Mutating a nanobody against a CGNR zinc finger protein

The target is a zinc finger CGNR domain-containing protein from Actinomycetes: MSGSAALDLVGTVTWRRADPTELLTGPADLARWLDACADLPDGVTVTPEILGRARDLREAVHRLATDRLAGRAFDPAALAVVNGTARGPGLTVQLDDHGTRRTGDADAVLAELARDAVAVLADRDTPLKECGRPACTRLYLDRSRGARRTWCGMDECGNRVKAAAYRARKKTITGS

The starting nanobody, numbered sequentially along its chain: EVQLVESGGGLVQAGGSLRLSCVASGITIEYRAMAWYRQPPGNERDWVATIHADETVYADSVKGRFTVSRDNAKNTLYLQMNSLEPEDTATYYCWDLLDDIWGQGTLVTVSS

In silico complex, binder last:
């Protein structure tokens, strides 16, 4: 649990400093990932173009997050990608008896993810952290009292095993 | 494997123009976030411009003088540099954000 959809998107590449694993290898992978996101519309159509833009956004957000962690100025190229994506029309929101209903296409979803990234990166009060476990590179927001959290809250030490099992199951499911 | 090859650098007098090319292989640049950076002699790399989808963004120091474009059929990114100044002297690099891949660079020298 990273604390934001944008940081969860960054987490679709695991173990970035060791044996990096890409979890979004095709449009179907991204479509399934979007369906798993609680606050995004179901059944969003993903093209190869949308996948490419999502991966670009992901890497731009990752760069800006690591810049912030390192105390560096934000990279201008990564800023251009995030800000450009965030300028697009976002999801429309409706209220019903069950709460909020969000609707839109893949472009609107990307704009929403970029806006979430802007909000996360602009918020200097909530600590942004990288997991404290060895070789784990997952980013998260520490909303705990006193900012005492030192790891991502998931069993990230097992991510290599879980990522390999995930890839094997995906290949079996997709007919690899 | 992803490769980026810059070309078009050279010696030019102040006020002149030059067009740089970055030929990509192993990726299709049409939707890709791509950027131009430059490294002046003895200095760190400075951002010049970014192209992503239909949008281009420029550093203040080059706005109005430099233009980024791409030719999707040739899988090539261009940097048109006009009204060159001695301060534009640098090795120019293209960069692929997604793969974090840099080209070898091409040297531009602007003489007084």
């Amino acid at each position: 649990m990273s604390g934001s959809a944008a940081l969860d998107l960054v987490g679709t590449v695991t173990w970035r400093r060791a044996d990096p694993t890409e979890l979004l290898t095709g449009p179907a992978d991204l479509a399934r990932w979007l369906d798993a996101c609680a606050d995004l519309p179901d059944g969003v159509t993903v093209t190869p173009e949308i996948l490419g833009r999502a991966r670009d956004l992901r890497e731009a957000v990752h760069r800006l997050a690591t810049d912030r962690l390192a105390g560096r100025a934000f990279d201008p190229a990564a800023l251009a990608v995030v800000n450009g994506t965030a300028r697009g029309p976002g999801l429309t929101v409706q209220l019903d008896d069950h709460g909020t209903r969000r609707t839109g296409d893949a472009d609107a979803v990307l704009a929403e993810l970029a806006r979430d990234a802007v909000a996360v990166l602009a918020d200097r009060d909530t600590p942004l952290k990288e997991c404290g476990r060895p070789a784990c590179t997952r980013l998260y927001l520490d909303r705990s009292r006193g900012a005492r959290r030192t790891w991502c809250g998931m069993d990230e030490c097992g991510n290599r095993v879980k990522a390999a099992a995930y890839r094997a199951r995906k290949k079996t499911i997709t007919g690899s | 494997e992803v490769q980026l090859v810059e070309s078009g650098g050279g010696l030019v007098q102040a006020g002149g123009s030059l067009r740089l090319s970055c030929v990509a292989s192993g990726i299709t640049i049409e939707y890709r976030a791509m950027a131009w950076y430059r490294q002046p002699p003895g200095n760190e790399r400075d951002w010049v411009a970014t192209i992503h989808a239909d949008e281009t963004v420029y550093a203040d120091s080059v706005k109005g003088r430099f233009t980024v474009s791409r030719d999707n059929a040739k899988n090539t990114l261009y940097l048109q540099m006009n009204s060159l100044e001695p301060e534009d002297t640098a090795t120019y690099y293209c960069w692929d954000l997604l793969d974090d891949i840099w080209g070898q660079g091409t040297l531009v020298t602007v003489s007084s």

All structures and binding effects here are computed predictions, not measurements.

Problem. The first trial is p.Ala33Tyr, in the binder's CDR1 loop. Ala33 rests against target Asp56 and hydrogen-bonds to it through the backbone. Is binding lost with this mutation?

Solution. Yes, predicted binding declines sharply, and no reliable pose emerges. The close backbone approach probably leaves too little room for a ring. The starting sequence remains the working design.

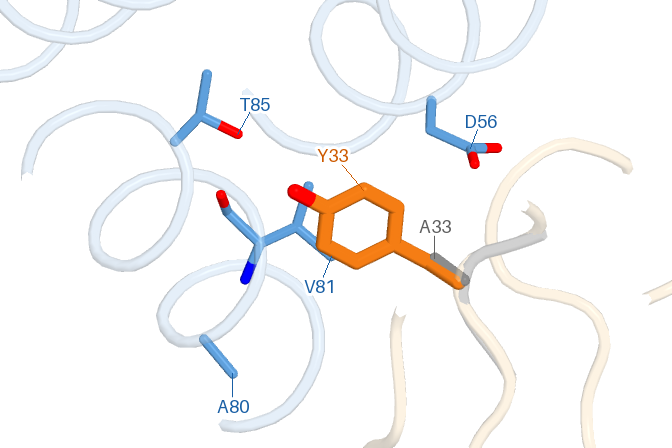
Binder p.Ala33Tyr is overlaid on the earlier pose, with the old side chain gray, the new one orange, and target Asp56, Ala80, Val81 and Thr85 blue. Throughout, dashed lines are the polar contacts of just the one model drawn; the text goes by what most predictions agree on, which may be fewer bonds.

Problem. Binder Tyr31 in CDR1 touches target Glu49, and Val57 in CDR2 touches target Ala80. Does p.Tyr31Asn with p.Val57Ile improve binding, or is it a liability?

Solution. It's a predicted liability, and we keep neither mutation. Ile57 still meets Ala80 and binder Leu97 gains target Glu59, but Asn31 only grazes target Asp56. Losing the ring's contact may be the cost, though neither change is tested alone.

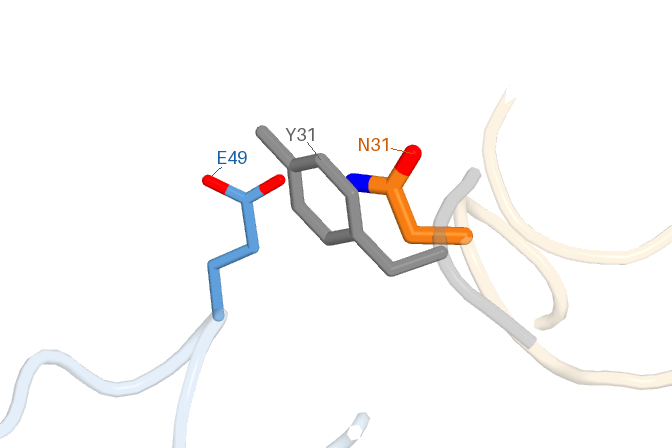
Binder p.Tyr31Asn is shown with target Glu49.

Problem. In CDR3, binder Leu98 lies against target Arg55. Please excuse the basic question, but what does p.Leu98Tyr do to affinity?

Solution. It raises predicted affinity and joins the working design. Tyr98 keeps the Arg55 contact and hydrogen-bonds to target Glu22, while binder Leu97 gains target Asp56 and Glu59. The ring seems to preserve packing while carrying a hydroxyl within reach of a carboxylate.

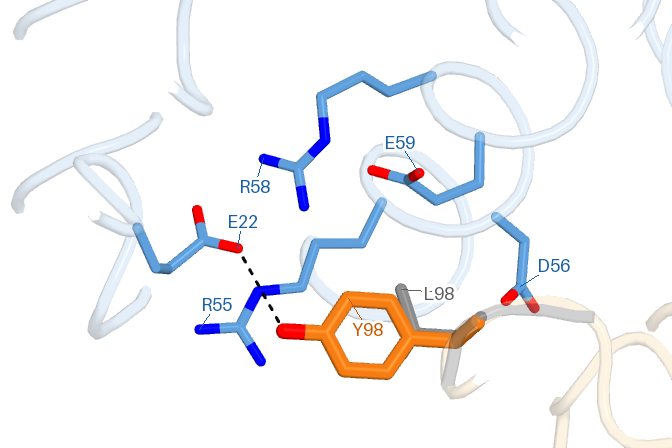
Binder p.Leu98Tyr is shown with target Glu22, Arg55, Asp56 and Glu59.

Problem. Binder Leu97 now sits among target Asp56, Glu59, Ala60 and Val81, while Tyr98 engages target Glu22 and Arg55. Is binding lost with p.Leu97Tyr and p.Tyr98Ile?

Solution. Yes, modelled binding falls steeply, with no dependable placement, so both are dropped. Isoleucine cannot make the hydroxyl's hydrogen bond, and tyrosine may crowd the space that leucine fills. Either or both could be responsible.

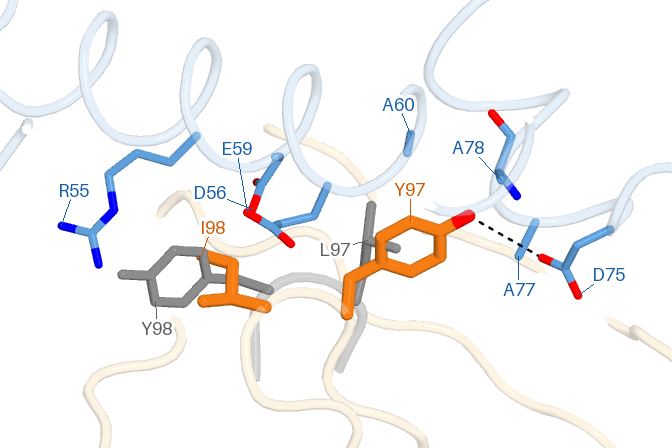
Binder p.Leu97Tyr and p.Tyr98Ile appear with target Arg55, Asp56, Glu59 and Ala60.

Problem. This trial changes only binder Leu97, whose target partners are acidic Asp56 and Glu59 and nonpolar Ala60 and Val81. Does p.Leu97Lys improve binding, or is it a liability?

Solution. It's a severe liability in the prediction, leaving the pose uncertain. Despite the nearby acids, the site apparently prefers a compact hydrophobic group, perhaps because burying a charge means stripping away its water. Leu97 stays.

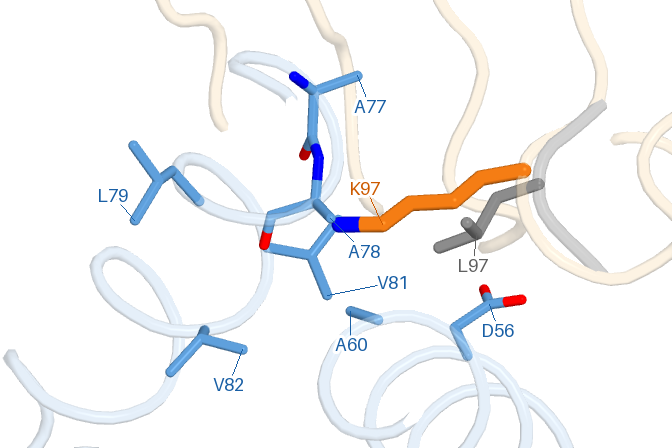
Binder p.Leu97Lys is overlaid on the earlier pose near target Asp56, Ala60 and Val81.

Problem. Binder Thr50, in CDR2, meets Ala80 on a target helix. What does p.Thr50Trp do to affinity?

Solution. It greatly reduces predicted affinity, and no convincing complex forms. Alanine barely projects from its helix, so the gap is probably too narrow for an indole ring. We keep threonine.

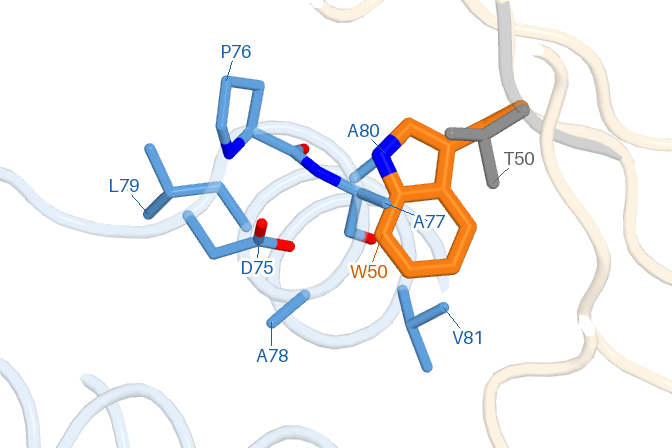
Binder p.Thr50Trp is overlaid on the earlier pose beside target Asp75 through Val81.

Problem. Binder Arg32 only brushes target Asp56, whereas Ala33 holds it through packing and a backbone hydrogen bond. Is binding lost with p.Arg32Tyr and p.Ala33Arg?

Solution. Yes, computed binding declines drastically, without a trustworthy pose, and the pair is discarded. Arginine near aspartate sounds attractive, but a salt bridge needs room. Crowding at position 33 would fit the first trial too, although Tyr32 may contribute.

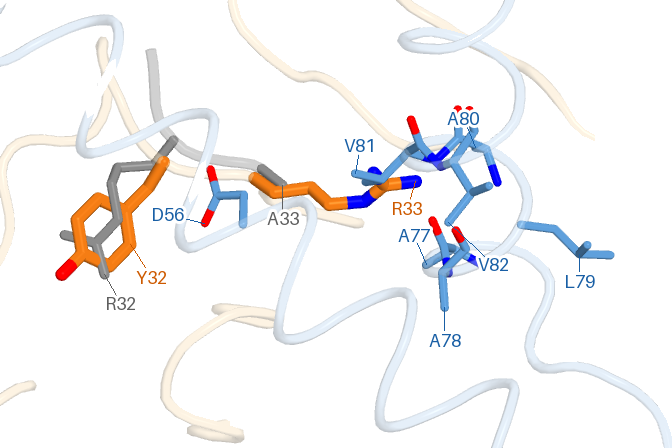
Binder p.Arg32Tyr and p.Ala33Arg are overlaid on the earlier pose near target Asp56, Ala80 and Val81.

Problem. Now take binder Arg32 alone, with its glancing contact to target Asp56. Does p.Arg32Asn improve binding, or is it a liability?

Solution. It's a liability for predicted binding, so Arg32 stays. Asn32 still skims Asp56, while binder Leu97 loses target Glu59. Removing positive charge near an acid might matter, but the local contacts do not explain the result.

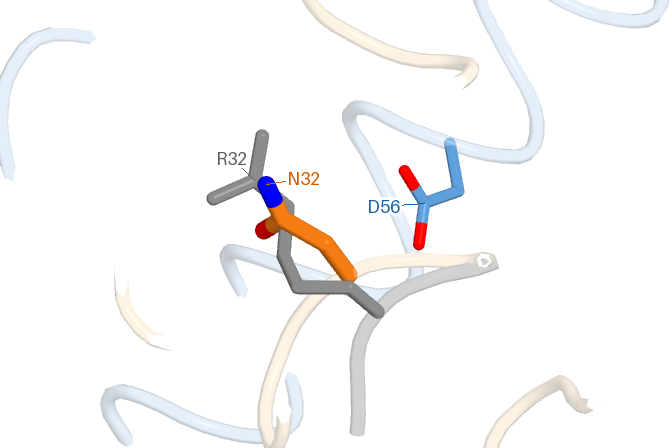
Binder p.Arg32Asn is shown with target Asp56.

Problem. Binder Glu30, in CDR1, has no lasting target contact, and Arg32 still just reaches target Asp56. What do p.Glu30Arg and p.Arg32His together do to affinity?

Solution. They raise expected affinity, and both enter the working design. Arg30 forms a salt bridge with target Glu49, while His32 stays marginal to Asp56. The charge reversal is the likelier source of the gain, but this trial cannot separate the two.

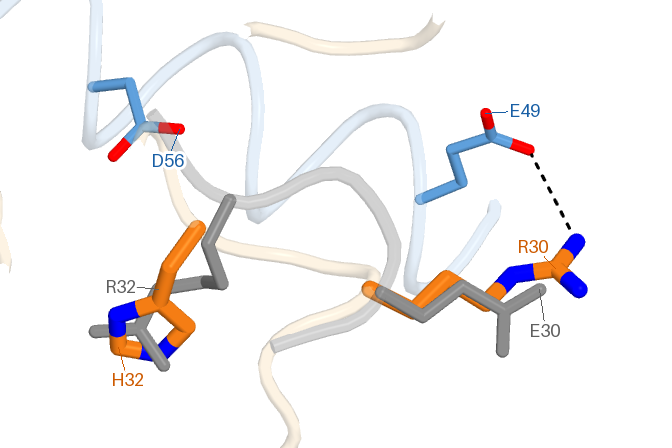
Binder p.Glu30Arg and p.Arg32His appear with target Glu49 and Asp56.

Problem. Binder His52, in CDR2, lies against target Asp56 and Val81, while Tyr98 bonds to target Glu22 and touches Arg55. Is binding lost with p.His52Trp and p.Tyr98Leu?

Solution. Yes, predicted binding declines, and neither is kept. Trp52 contacts target Ala80, Val81 and Gly84 but leaves Asp56, and Leu98 retains only Arg55. Binder Trp95 gains target Asp75, and Leu97 trades target Val81 for Ala78. Undoing the earlier gain at position 98 plausibly explains part of the loss.

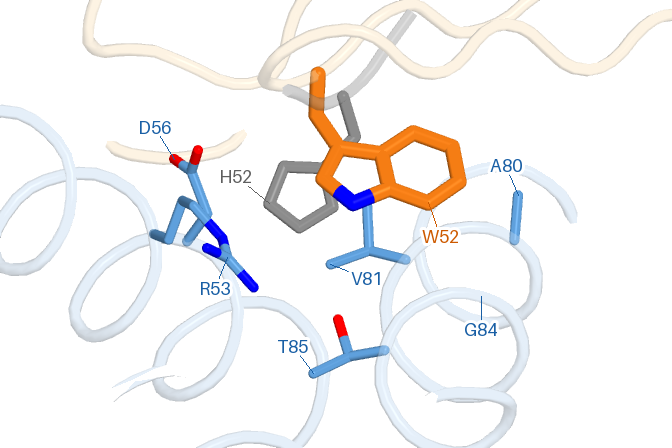
Binder p.His52Trp is shown with target Asp56, Ala80, Val81 and Gly84.

Problem. With Arg30 and His32 in place, binder Thr50 still touches target Ala80. Does p.Thr50Trp improve binding in this setting, or is it a liability?

Solution. It's again a major predicted liability, with no settled pose, and is rejected. The CDR1 changes presumably create no extra room here.

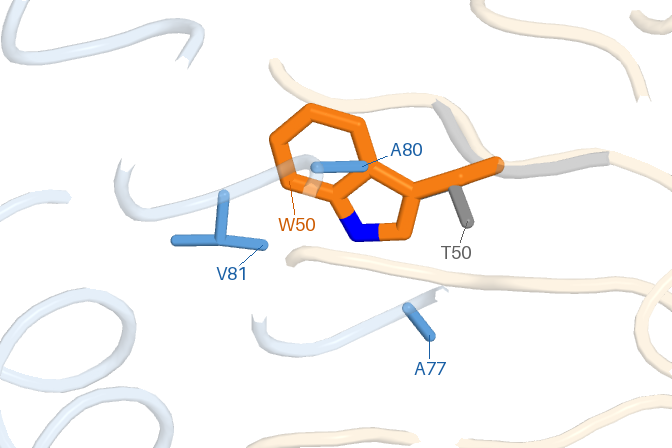
Binder p.Thr50Trp is overlaid on the earlier pose near target Ala77, Ala80 and Val81.

Problem. Return to binder His52, against target Asp56 and Val81. Forgive the simple question, but what does p.His52Tyr do to affinity?

Solution. It reduces modelled affinity, so histidine stays. Yet Tyr52 keeps both contacts, leans on target Arg53, and hydrogen-bonds to that residue's backbone and to target Thr85. These contacts do not explain the decline. A larger ring may bring strain, which would also fit the tryptophan trial.

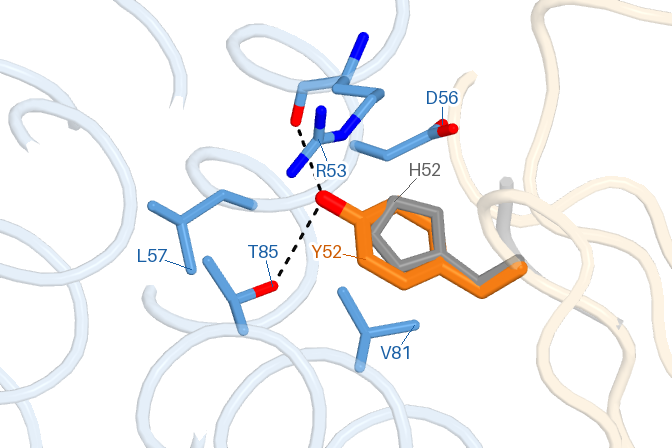
Binder p.His52Tyr is shown with target Arg53, Asp56, Val81 and Thr85.

Problem. Binder Tyr31 touches target Pro48 and Glu49, Val57 meets target Ala80, and Tyr98 engages target Glu22 and Arg55. Is binding lost with p.Tyr31Arg, p.Val57Phe and p.Tyr98Gln?

Solution. No, predicted binding improves, and all three join the working design. Arg31 keeps Pro48 and forms a salt bridge with Glu49. Phe57 spans target Ala80 and Gly84, whose small size may let a ring lie close. Gln98 gives up Glu22 but keeps Arg55, and hydrogen-bonds to target Asp56 and the backbone of target Gly52. Binder Leu97 exchanges target Asp56 and Val81 for Ala77 and Ala78. Each mutation could help, but none can be credited individually.

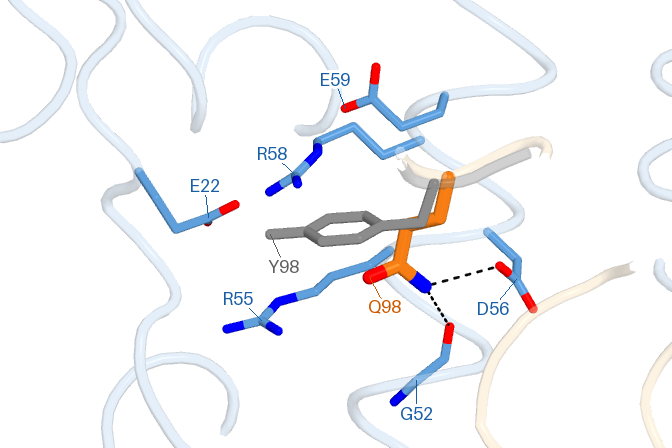
Binder p.Tyr98Gln is shown with target Glu22, Gly52, Arg55 and Asp56.

Problem. Binder His32 grazes target Asp56, Glu55 in CDR2 forms a salt bridge with target Arg87, and Gln98 holds target Gly52, Arg55 and Asp56. Does combining p.His32Lys, p.Glu55Tyr and p.Gln98Met improve binding, or is it a liability?

Solution. It's a large computed liability, yielding no credible pose, and all three are dropped. Tyrosine lacks the charge for the salt bridge, and methionine lacks glutamine's hydrogen-bonding amide. Both losses are plausible causes, and lysine's part is unknown.

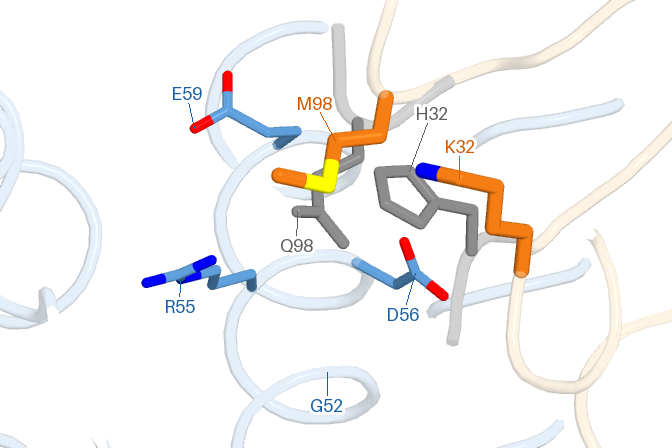
Binder p.Gln98Met and p.His32Lys appear with target Gly52, Arg55, Asp56 and Glu59.

Problem. Serine would remove just a methyl group from binder Thr50, which rests on target Ala80. What does p.Thr50Ser do to affinity?

Solution. It reduces predicted affinity sharply, and the pose becomes unreliable, so Thr50 stays. Since tryptophan also fares badly, the site seems to need a close fit, with threonine's methyl perhaps filling a small gap or steadying the binder's strand.

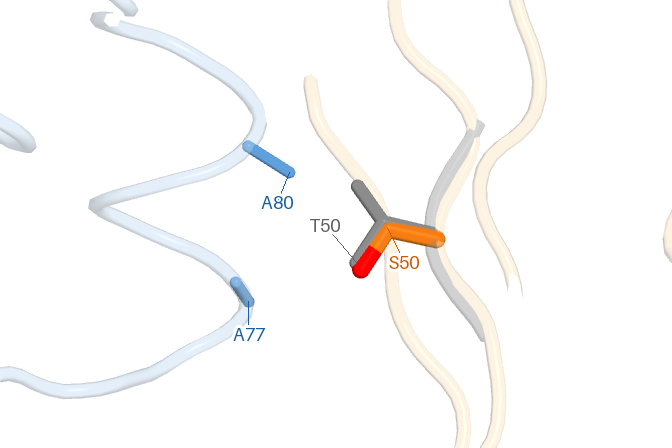
Binder p.Thr50Ser is overlaid on the earlier pose near target Ala77 and Ala80.

The best design overall carries p.Glu30Arg, p.Tyr31Arg, p.Arg32His, p.Val57Phe and p.Leu98Gln. It is predicted to bind far better than the start, with a confidently modelled interface.

Its sequence is: EVQLVESGGGLVQAGGSLRLSCVASGITIRRHAMAWYRQPPGNERDWVATIHADETFYADSVKGRFTVSRDNAKNTLYLQMNSLEPEDTATYYCWDLQDDIWGQGTLVTVSS

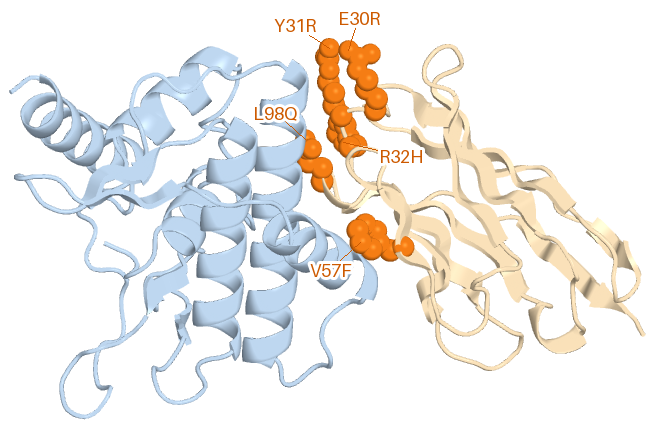
The final complex shows the target in pale blue, the binder in pale orange, and side chains that differ from the start as orange spheres.

What, then, does this target want? The predictions favor a binder that complements the charges on its helices, with Arg30 and Arg31 facing target Glu49, and Glu55 facing target Arg87. Around target Asp56, they favor a small Ala33 with its backbone hydrogen bond, a modest ring at His52, and a side chain at position 98 that both packs and hydrogen-bonds.

Against the alanine-rich stretch from target Asp75 to Gly84, they favor snug packing by binder Thr50, Phe57 and Leu97, alongside the aromatic Tyr37, Trp47 and Trp95, which no trial varies. They disfavor bulk at binder positions 33 and 52, tryptophan or serine at 50, and lysine or possibly a large ring at 97.